Mutations in a minibinder against dUTP diphosphatase from Corynebacterium

The target is dUTP diphosphatase from Corynebacterium, and the binder is a minibinder of 63 residues.

Target sequence: MEVEGEAAYRPARAHTDDAGWDVRAAEDVHLKPGERALVSTGIKLGIPTGYCALALPRSGTAHKLGVTLNNAPGLIDAGYQGTVYVNLINHGDKAIVLHQGDRVAQLLIQPVTLTRMMPVDALTGTTQRGTGGHGSSGVN

Starting binder sequence: GRVTRTVNKSDYDITPDSKLIVSIRDKDGDIVDVAEITYDDEVLESFTIDEDYYLRVYLVPIN

In silico complex, binder last:
């Protein structure tokens, strides 16, 4: 997967087995309680066909500060060649400043199945799950 | 161990219309806590933190 941008903003894993690639803010951001901001990561990605990138919060940032993504997960489709942005929101009760170069989110690179939606009047067959998706074995 | 870090309001041109946001950062640069210092607070504010942590301070509008 190609990445364009300055080396300082290059997505990184803390360990080679980690699923997430940390991304950094390309600018300082002041977030008041309840405020949201669309934050540049300073990078572009060459996401190939059959993949997407999911933007996810970092658990430490969410836990310690109450900062997460306003639209989580953020979905980045194959063929998007613009700057990667993350839509941050401050659910905490304190104002924060994220500094340029701070790790603000992580990307999960995920294979996707390109299927079709086939409209039907009713589903064919019966599964063991059936209609029991709302609150345990088919009850609330 | 733990050490005391001090923020001096005189270093930041604070006014009644502004405040300081103090970010407490771990050795990896991640924010672990924040504090605010206002114009009416004492001139010196102290923070007891781990010795490898550090502070970063920002002057921002109060609203």
């Amino acid at each position: 997967m190609e990445v364009e941008g300055e080396a300082a903003y290059r997505p990184a894993r803390a360990h080679t087995d980690d699923a997430g690639w940390d991304v950094r803010a390309a600018e300082d951001v002041h977030l008041k309680p309840g405020e949201r901001a669309l934050v540049s990561t300073g990078i572009k990605l060459g996401i190939p066909t059959g993949y997407c990138a999911l933007a996810l919060p970092r658990s430490g940032t969410a836990h310690k500060l109450g900062v997460t993504l306003n639209n989580a997960p953020g979905l980045i489709d194959a063929g998007y060649q613009g700057t990667v942005y993350v839509n941050l929101i401050n659910h905490g009760d304190k104002a924060i400043v994220l500094h340029q170069g701070d790790r603000v989110a992580q990307l999960l690179i995920q294979p996707v199945t390109l299927t079709r939606m086939m409209p039907v009047d009713a589903l064919t067959g019966t599964t063991q799950r059936g209609t029991g998706g709302h609150g345990s074995s088919g009850v609330n | 161990g733990r050490v005391t870090r001090t923020v001096n309001k005189s270093d930041y041109d604070i006014t009644p219309d502004s405040k300081l946001i103090v970010s407490i950062r771990d050795k990896d640069g991640d924010i672990v806590d924040v504090a605010e210092i206002t114009y009416d607070d004492e001139v010196l504010e102290s923070f007891t933190i781990d010795e490898d942590y550090y502070l970063r301070v920002y002057l921002v509008p109060i609203n």

Nothing here has been measured at the bench: the structures are computed, and each mutation is judged by how favourably a structure prediction model rates the interface.

The first design carries G29->Y/D30->Y/I31->F, three neighbours in a binder loop. It scores far below the starting design, which remains the baseline. There, binder D30 forms salt bridges with target R58 and R103, I31 rests against target L65, and G29 only grazes target D102. The model does not place the three new side chains with confidence, so their contacts cannot be read. One likely factor is that tyrosine at 30 has no negative charge to offer the two arginines.

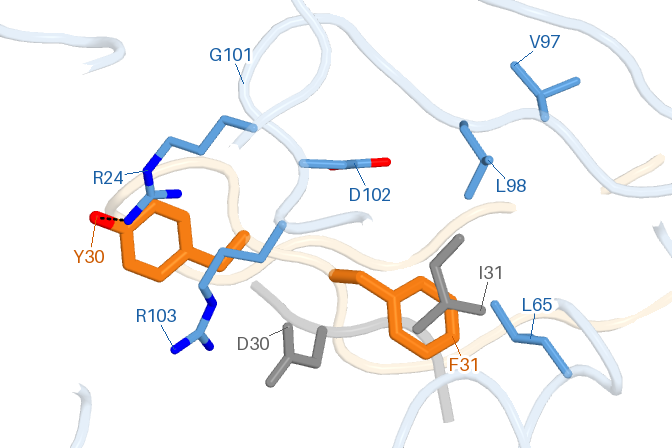
Close-up of D30->Y and I31->F near target residues L65, D102 and R103, with the old side chains in gray, the new ones in orange and the target's residues in blue. Only one of the repeated predictions is pictured each time, with dashes for its possible hydrogen bonds; the description keeps to bonds found in a majority of the models.

The next design combines D30->N in the same loop with R56->I on strand 5 and N63->Q near the end of the chain. By the model, it is far less likely to bind than the baseline, which stays in place. N30 keeps a hydrogen bond to target R58 but loses R103, while I56 gives up the hydrogen bond and the packing that R56 had with target H99. Q63 retains the backbone hydrogen bond to target K32. Asparagine is neutral and cannot form a salt bridge, which probably contributes to the drop.

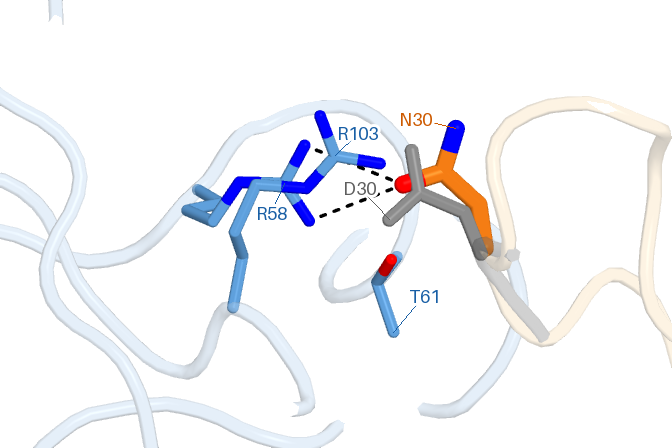
Close-up of D30->N with target residues R58, T61 and R103.

D11->K/K19->Q/E36->N changes a loop, strand 2 and strand 3. The modelled interface improves, and this design becomes the baseline. Position 11 is away from the target before and after, and position 19 stays at the fringe of target A95. E36 also only grazes A95, whereas N36 lies against target K94 and A95 and its side chain hydrogen-bonds to the backbone of A95. In exchange, binder I21 loses its contact with target H30, and D33 its salt bridge with K94. The polar amide of N36 may help, but the three mutations are not separated.

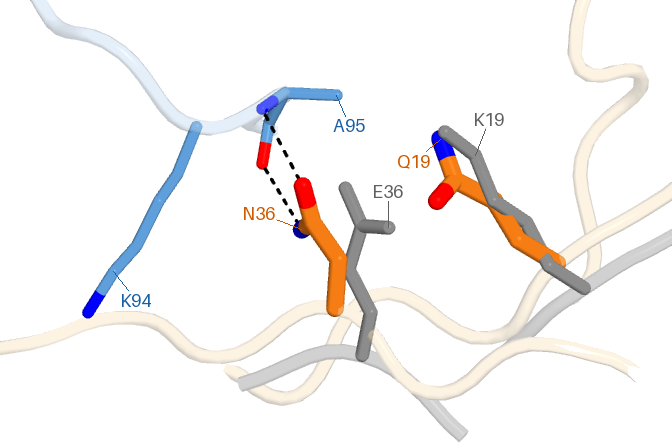
Close-up of K19->Q and E36->N with target residues K94 and A95.

R25->E on strand 2, D28->E in the following loop and A35->R on strand 3 come together next. They are predicted to destabilize the complex strongly, so the baseline is kept. In it, R25 forms a salt bridge with target D102, the backbone of D28 hydrogen-bonds to target R103, and A35 sits at the margin of target K94. None of the new side chains is placed reliably. E25 would set a negative charge against the negative D102, a plausible reason for the loss.

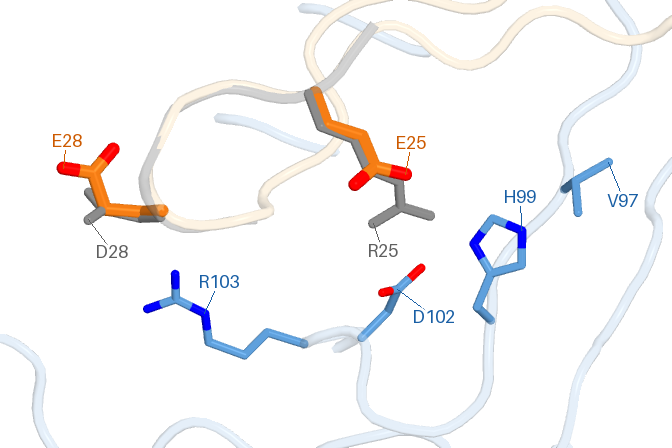
Close-up of R25->E and D28->E with target residues H99, D102 and R103.

D28->N/R56->H returns to that loop and to strand 5. This design scores level with the baseline, which is not replaced. N28 still makes the backbone hydrogen bond to target R103, while H56 loses the hydrogen bond that R56 makes to target H99. The contact at 28 belongs to the backbone, which may be why a change of side chain is tolerated there.

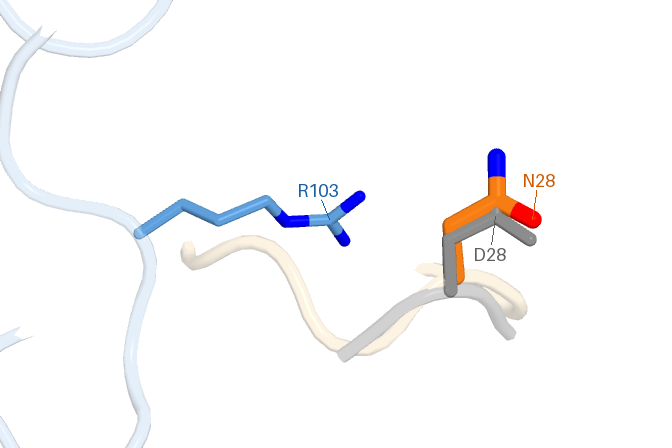
Close-up of D28->N with target residue R103.

I21->T/V32->A/N36->M alters three strand positions that face the target. The modelled interface deteriorates severely, and the baseline holds. I21 touches target A95, I96 and V97, but T21 reaches only V97. A32 merely skims target K64, against which V32 had rested, and M36 loses every contact of N36 with K94 and A95. The hydrogen bond from binder Y58 to target H99 disappears too. Threonine and alanine offer less nonpolar surface than the residues they replace, which fits the thinner contact.

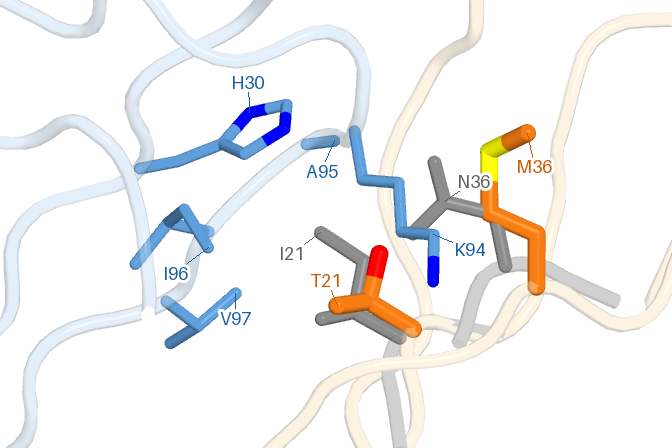
Close-up of I21->T and N36->M with target residues K94, A95, I96 and V97.

V32->Y on strand 3 is paired with Y58->L on strand 5. The pair scores below the baseline and is not carried forward. Y32 still lies against target K64, and L58 still covers target V97, but the hydrogen bond from Y58 to target H99 is gone. Leucine's side chain has no polar group to replace it, though the pairing leaves open which mutation does the harm.

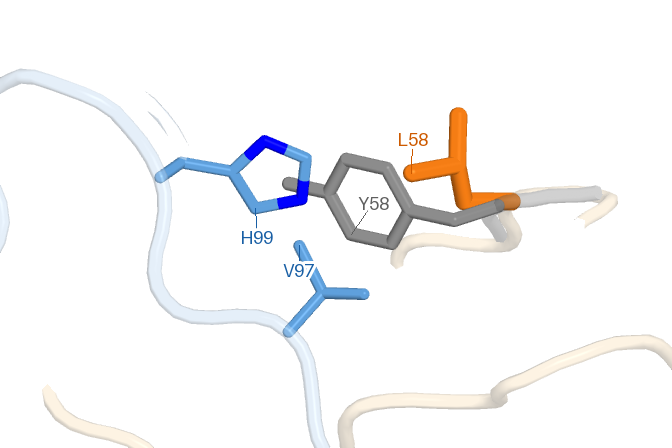
Close-up of Y58->L with target residues V97 and H99.

I21->M/R25->I/D30->N touches strand 2 twice and the loop once. By the model, binding becomes far less likely, and the baseline stands. M21 loses target I96, I25 has no lasting contact in place of the salt bridge to D102, and N30 keeps only hydrogen bonds to R58 and R103. Elsewhere, D33 regains its salt bridge with K94, R56 pairs with D102 and Y58 reaches H99, while N36 loses its contacts with K94 and A95. The new contacts do not compensate, perhaps because two of the mutations remove a charge that faces an opposite one.

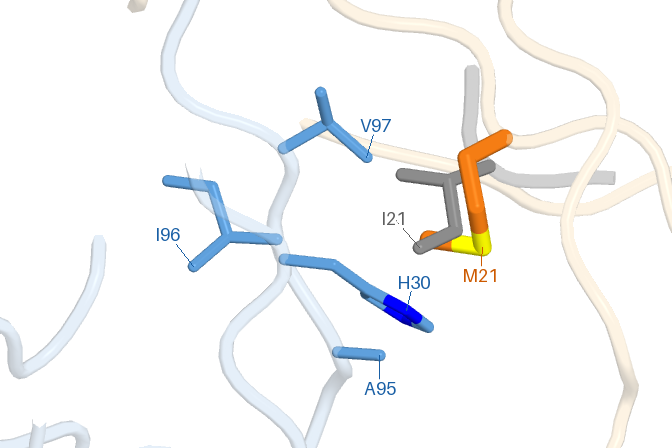
Close-up of I21->M with target residues H30, A95, I96 and V97.

S18->T/S46->T/Y53->D falls on strand 2, strand 4 and a loop, all away from the target. The score is essentially unchanged, and so is the baseline. None of the three positions touches the target before or after. The hydrogen bonds from binder R56 and Y58 to target H99 are nevertheless missing from this model, and the contacts do not explain why that costs nothing.

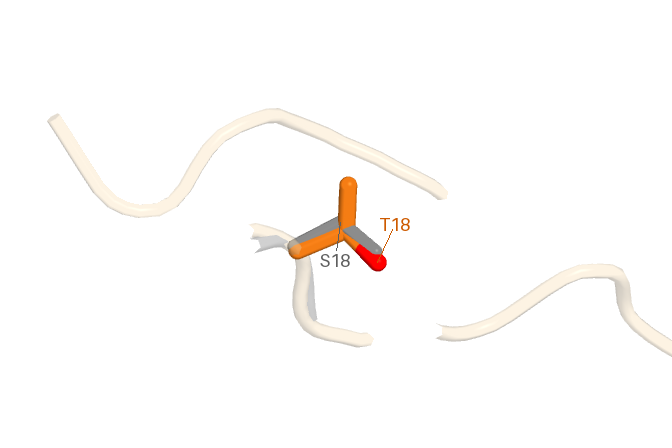
Close-up of S18->T, with no target residue close enough to be drawn.

D33->S/A35->P modifies strand 3. The complex is predicted to be less stable than the baseline, which is retained. D33 has only marginal contact with target L65 and K94, and S33 has none; P35 stays at the edge of K94, as A35 did. Around them, V32 loses K64, and V34 and N36 no longer lie against K94, although N36 gains a hydrogen bond to it. Serine lacks the negative charge that can suit a lysine, which may be part of the cause.

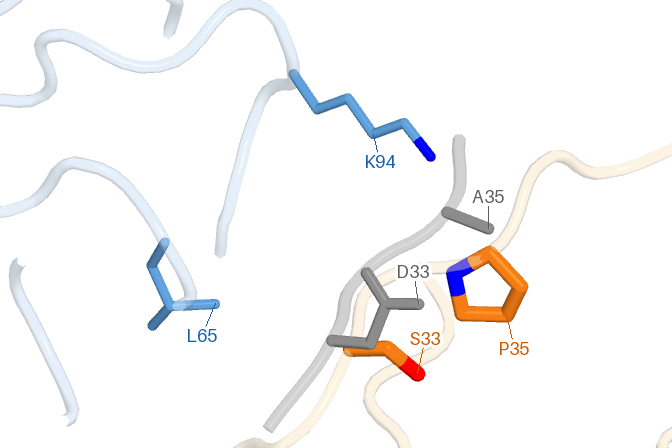
Close-up of D33->S and A35->P with target residues L65 and K94.

N36->Q on strand 3 joins Y58->W on strand 5. This design scores far below the baseline and is set aside. W58 spreads over the target's own D28, V97 and H99 but loses the hydrogen bond to H99. Q36 only brushes A95, without the hydrogen bond of N36. D33 gains a salt bridge with K94, and I21 loses I96. Tryptophan's extra bulk may fit poorly here, despite its wider contact.

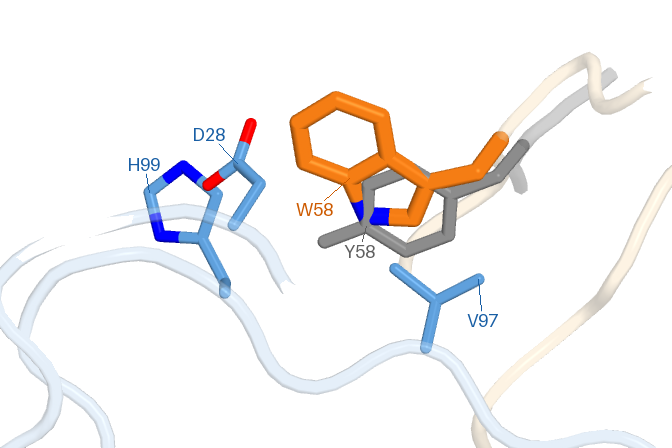
Close-up of Y58->W with target residues D28, V97 and H99.

R56->T/Y58->D rebuilds the part of strand 5 that faces H99. The modelled interface improves, and the pair enters the baseline. T56 trades the hydrogen bond of R56 for packing against H99. D58 keeps both the contact with V97 and the hydrogen bond to H99, and also lies against H99. A small, negatively charged side chain plausibly suits the polar histidine, though the two mutations are tested only together.

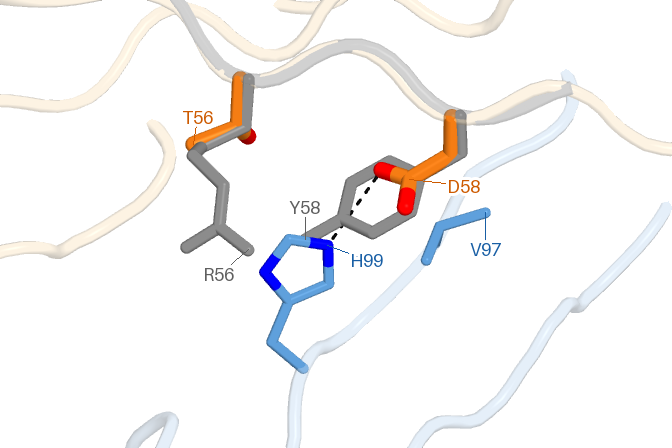
Close-up of R56->T and Y58->D with target residues V97 and H99.

I21->L/I31->V exchanges one aliphatic side chain for another on strand 2 and in the loop. The design is less likely to bind, by the model, and the baseline stays. L21 loses target V97 while keeping A95 and I96; V31 still rests against L65. D33 gains a salt bridge with K94, but V34 loses its packing there and N36 its hydrogen bond to A95. As all these side chains are nonpolar, shape probably matters as well as greasiness.

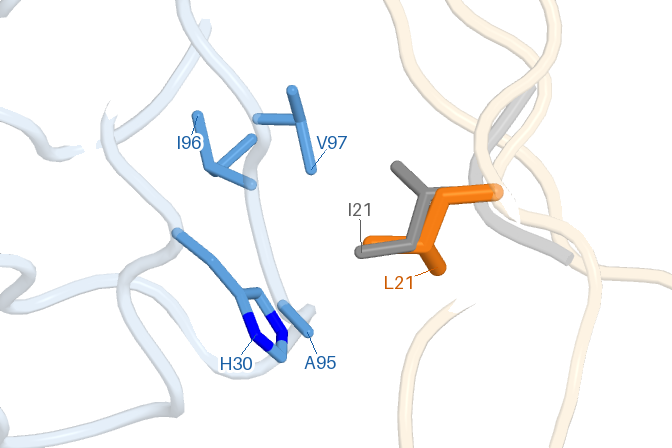
Close-up of I21->L with target residues H30, A95, I96 and V97.

R25->L on strand 2 is combined with V60->L and P61->M on strand 5. The result is a large predicted loss, and the baseline is unchanged. It has the R25 salt bridge with D102, V60 against target H30 and P61 at that histidine's edge; no replacement is placed confidently. Leucine cannot answer the charge of D102, a probable contributor.

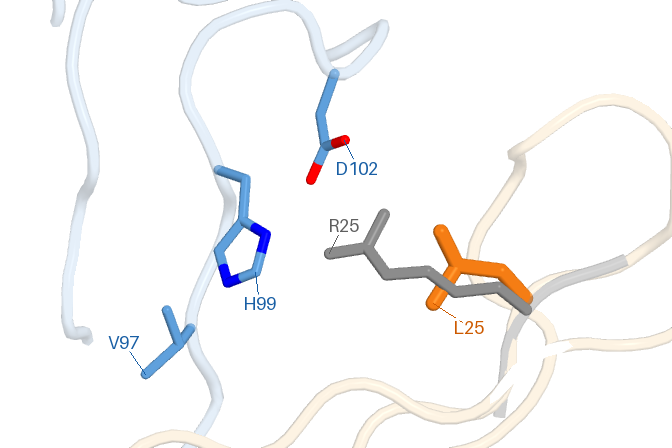
Close-up of R25->L, laid onto the earlier design's pose, with target residues V97, H99 and D102.

D13->G/P16->K lies in a loop away from the target, and N36->E on strand 3 accompanies it. The score barely moves, and the baseline is kept. G13 and K16 touch nothing on the target, like the residues before them. E36 keeps the side-chain hydrogen bond to the backbone of A95 and also lies along K94, while I21 loses I96. Glutamate's negative charge is compatible with the lysine, which may help it replace asparagine without penalty.

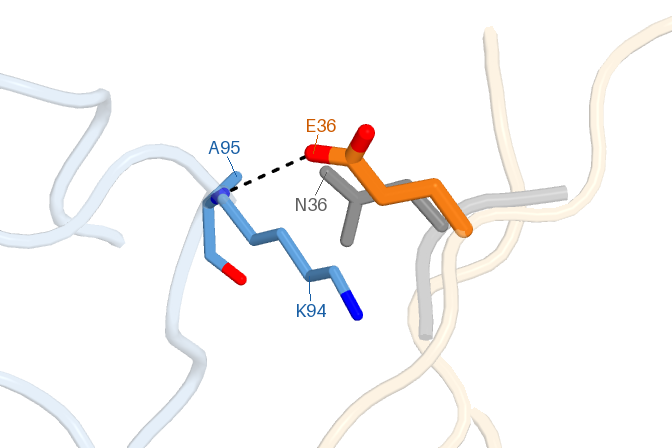
Close-up of N36->E with target residues K94 and A95.

I21->V/N36->E/E45->T places two mutations at the interface and one on strand 4, away from it. This design scores above the baseline and takes its place. V21 keeps A95 and V97 but gives up I96. E36 again bonds to the backbone of A95 and lies against K94, and T45 has no contact, as before. Valine is smaller yet still nonpolar, which seems to suit this patch, but the gain cannot be assigned to one mutation.

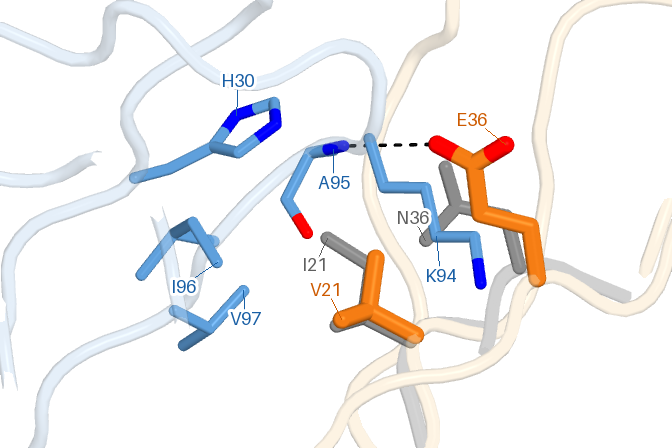
Close-up of I21->V and N36->E with target residues K94, A95, I96 and V97.

R25->Y/V32->R/D58->N alters strands 2, 3 and 5. The complex is predicted to be strongly destabilized, and the baseline survives. The residues replaced are the salt-bridge partner of D102, the valine against K64 and the aspartate that bonds to H99. The new side chains are not placed with confidence. R32 would bring a positive charge towards the positive K64, one possible source of trouble.

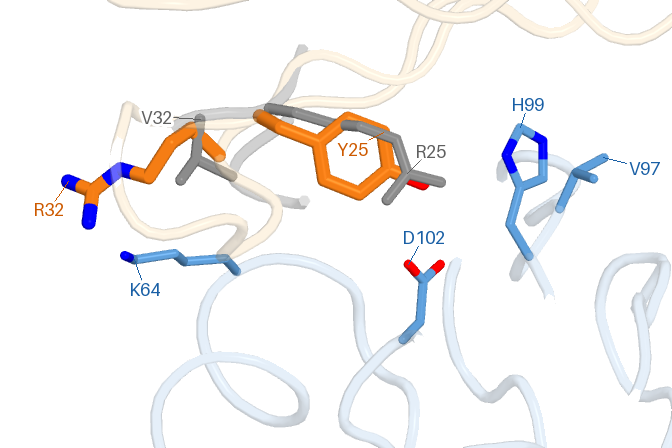
Close-up of R25->Y and V32->R, laid onto the earlier design's pose, with target residues K64, H99 and D102.

The highest-scoring design is therefore the one that introduced I21->V/N36->E/E45->T. It scores far above the start, from which it differs by D11->K/K19->Q/I21->V/E45->T/R56->T/Y58->D; position 36 is glutamate again, as it was at the outset.

Final binder sequence: GRVTRTVNKSKYDITPDSQLVVSIRDKDGDIVDVAEITYDDEVLTSFTIDEDYYLTVDLVPIN

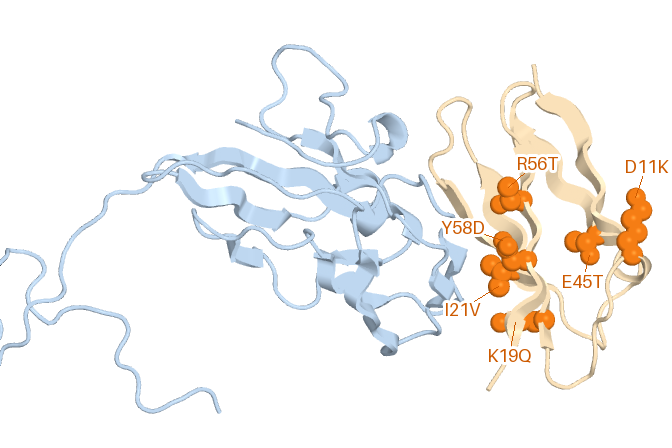
The whole final complex, with the target in pale blue, the binder in pale orange and the side chains that differ from the start as orange spheres.

Taken together, the predictions favor a binder that answers the target's charges and keeps compact nonpolar side chains between them. Position 25 calls for a positive residue opposite D102, and position 30 for a negative one opposite R58 and R103: every design that replaces R25 or D30 scores far lower, though always with other mutations present. Position 21 favors valine over threonine, methionine or leucine against A95 and V97. I31 against L65, V32 against K64 and V60 against H30 are best left alone, since no replacement there helps, although none is tested singly. At 36, asparagine or glutamate can hold the backbone of A95, while methionine and glutamine accompany large losses. Near H99, threonine at 56 with aspartate at 58 is the favored pair; leucine, tryptophan and asparagine at 58 all appear in weaker designs. What to avoid is a neutral or like-charged residue facing a charged partner, and added bulk at 58. Positions away from the target, such as 18, 46 and 53, tolerate change but offer no clear gain.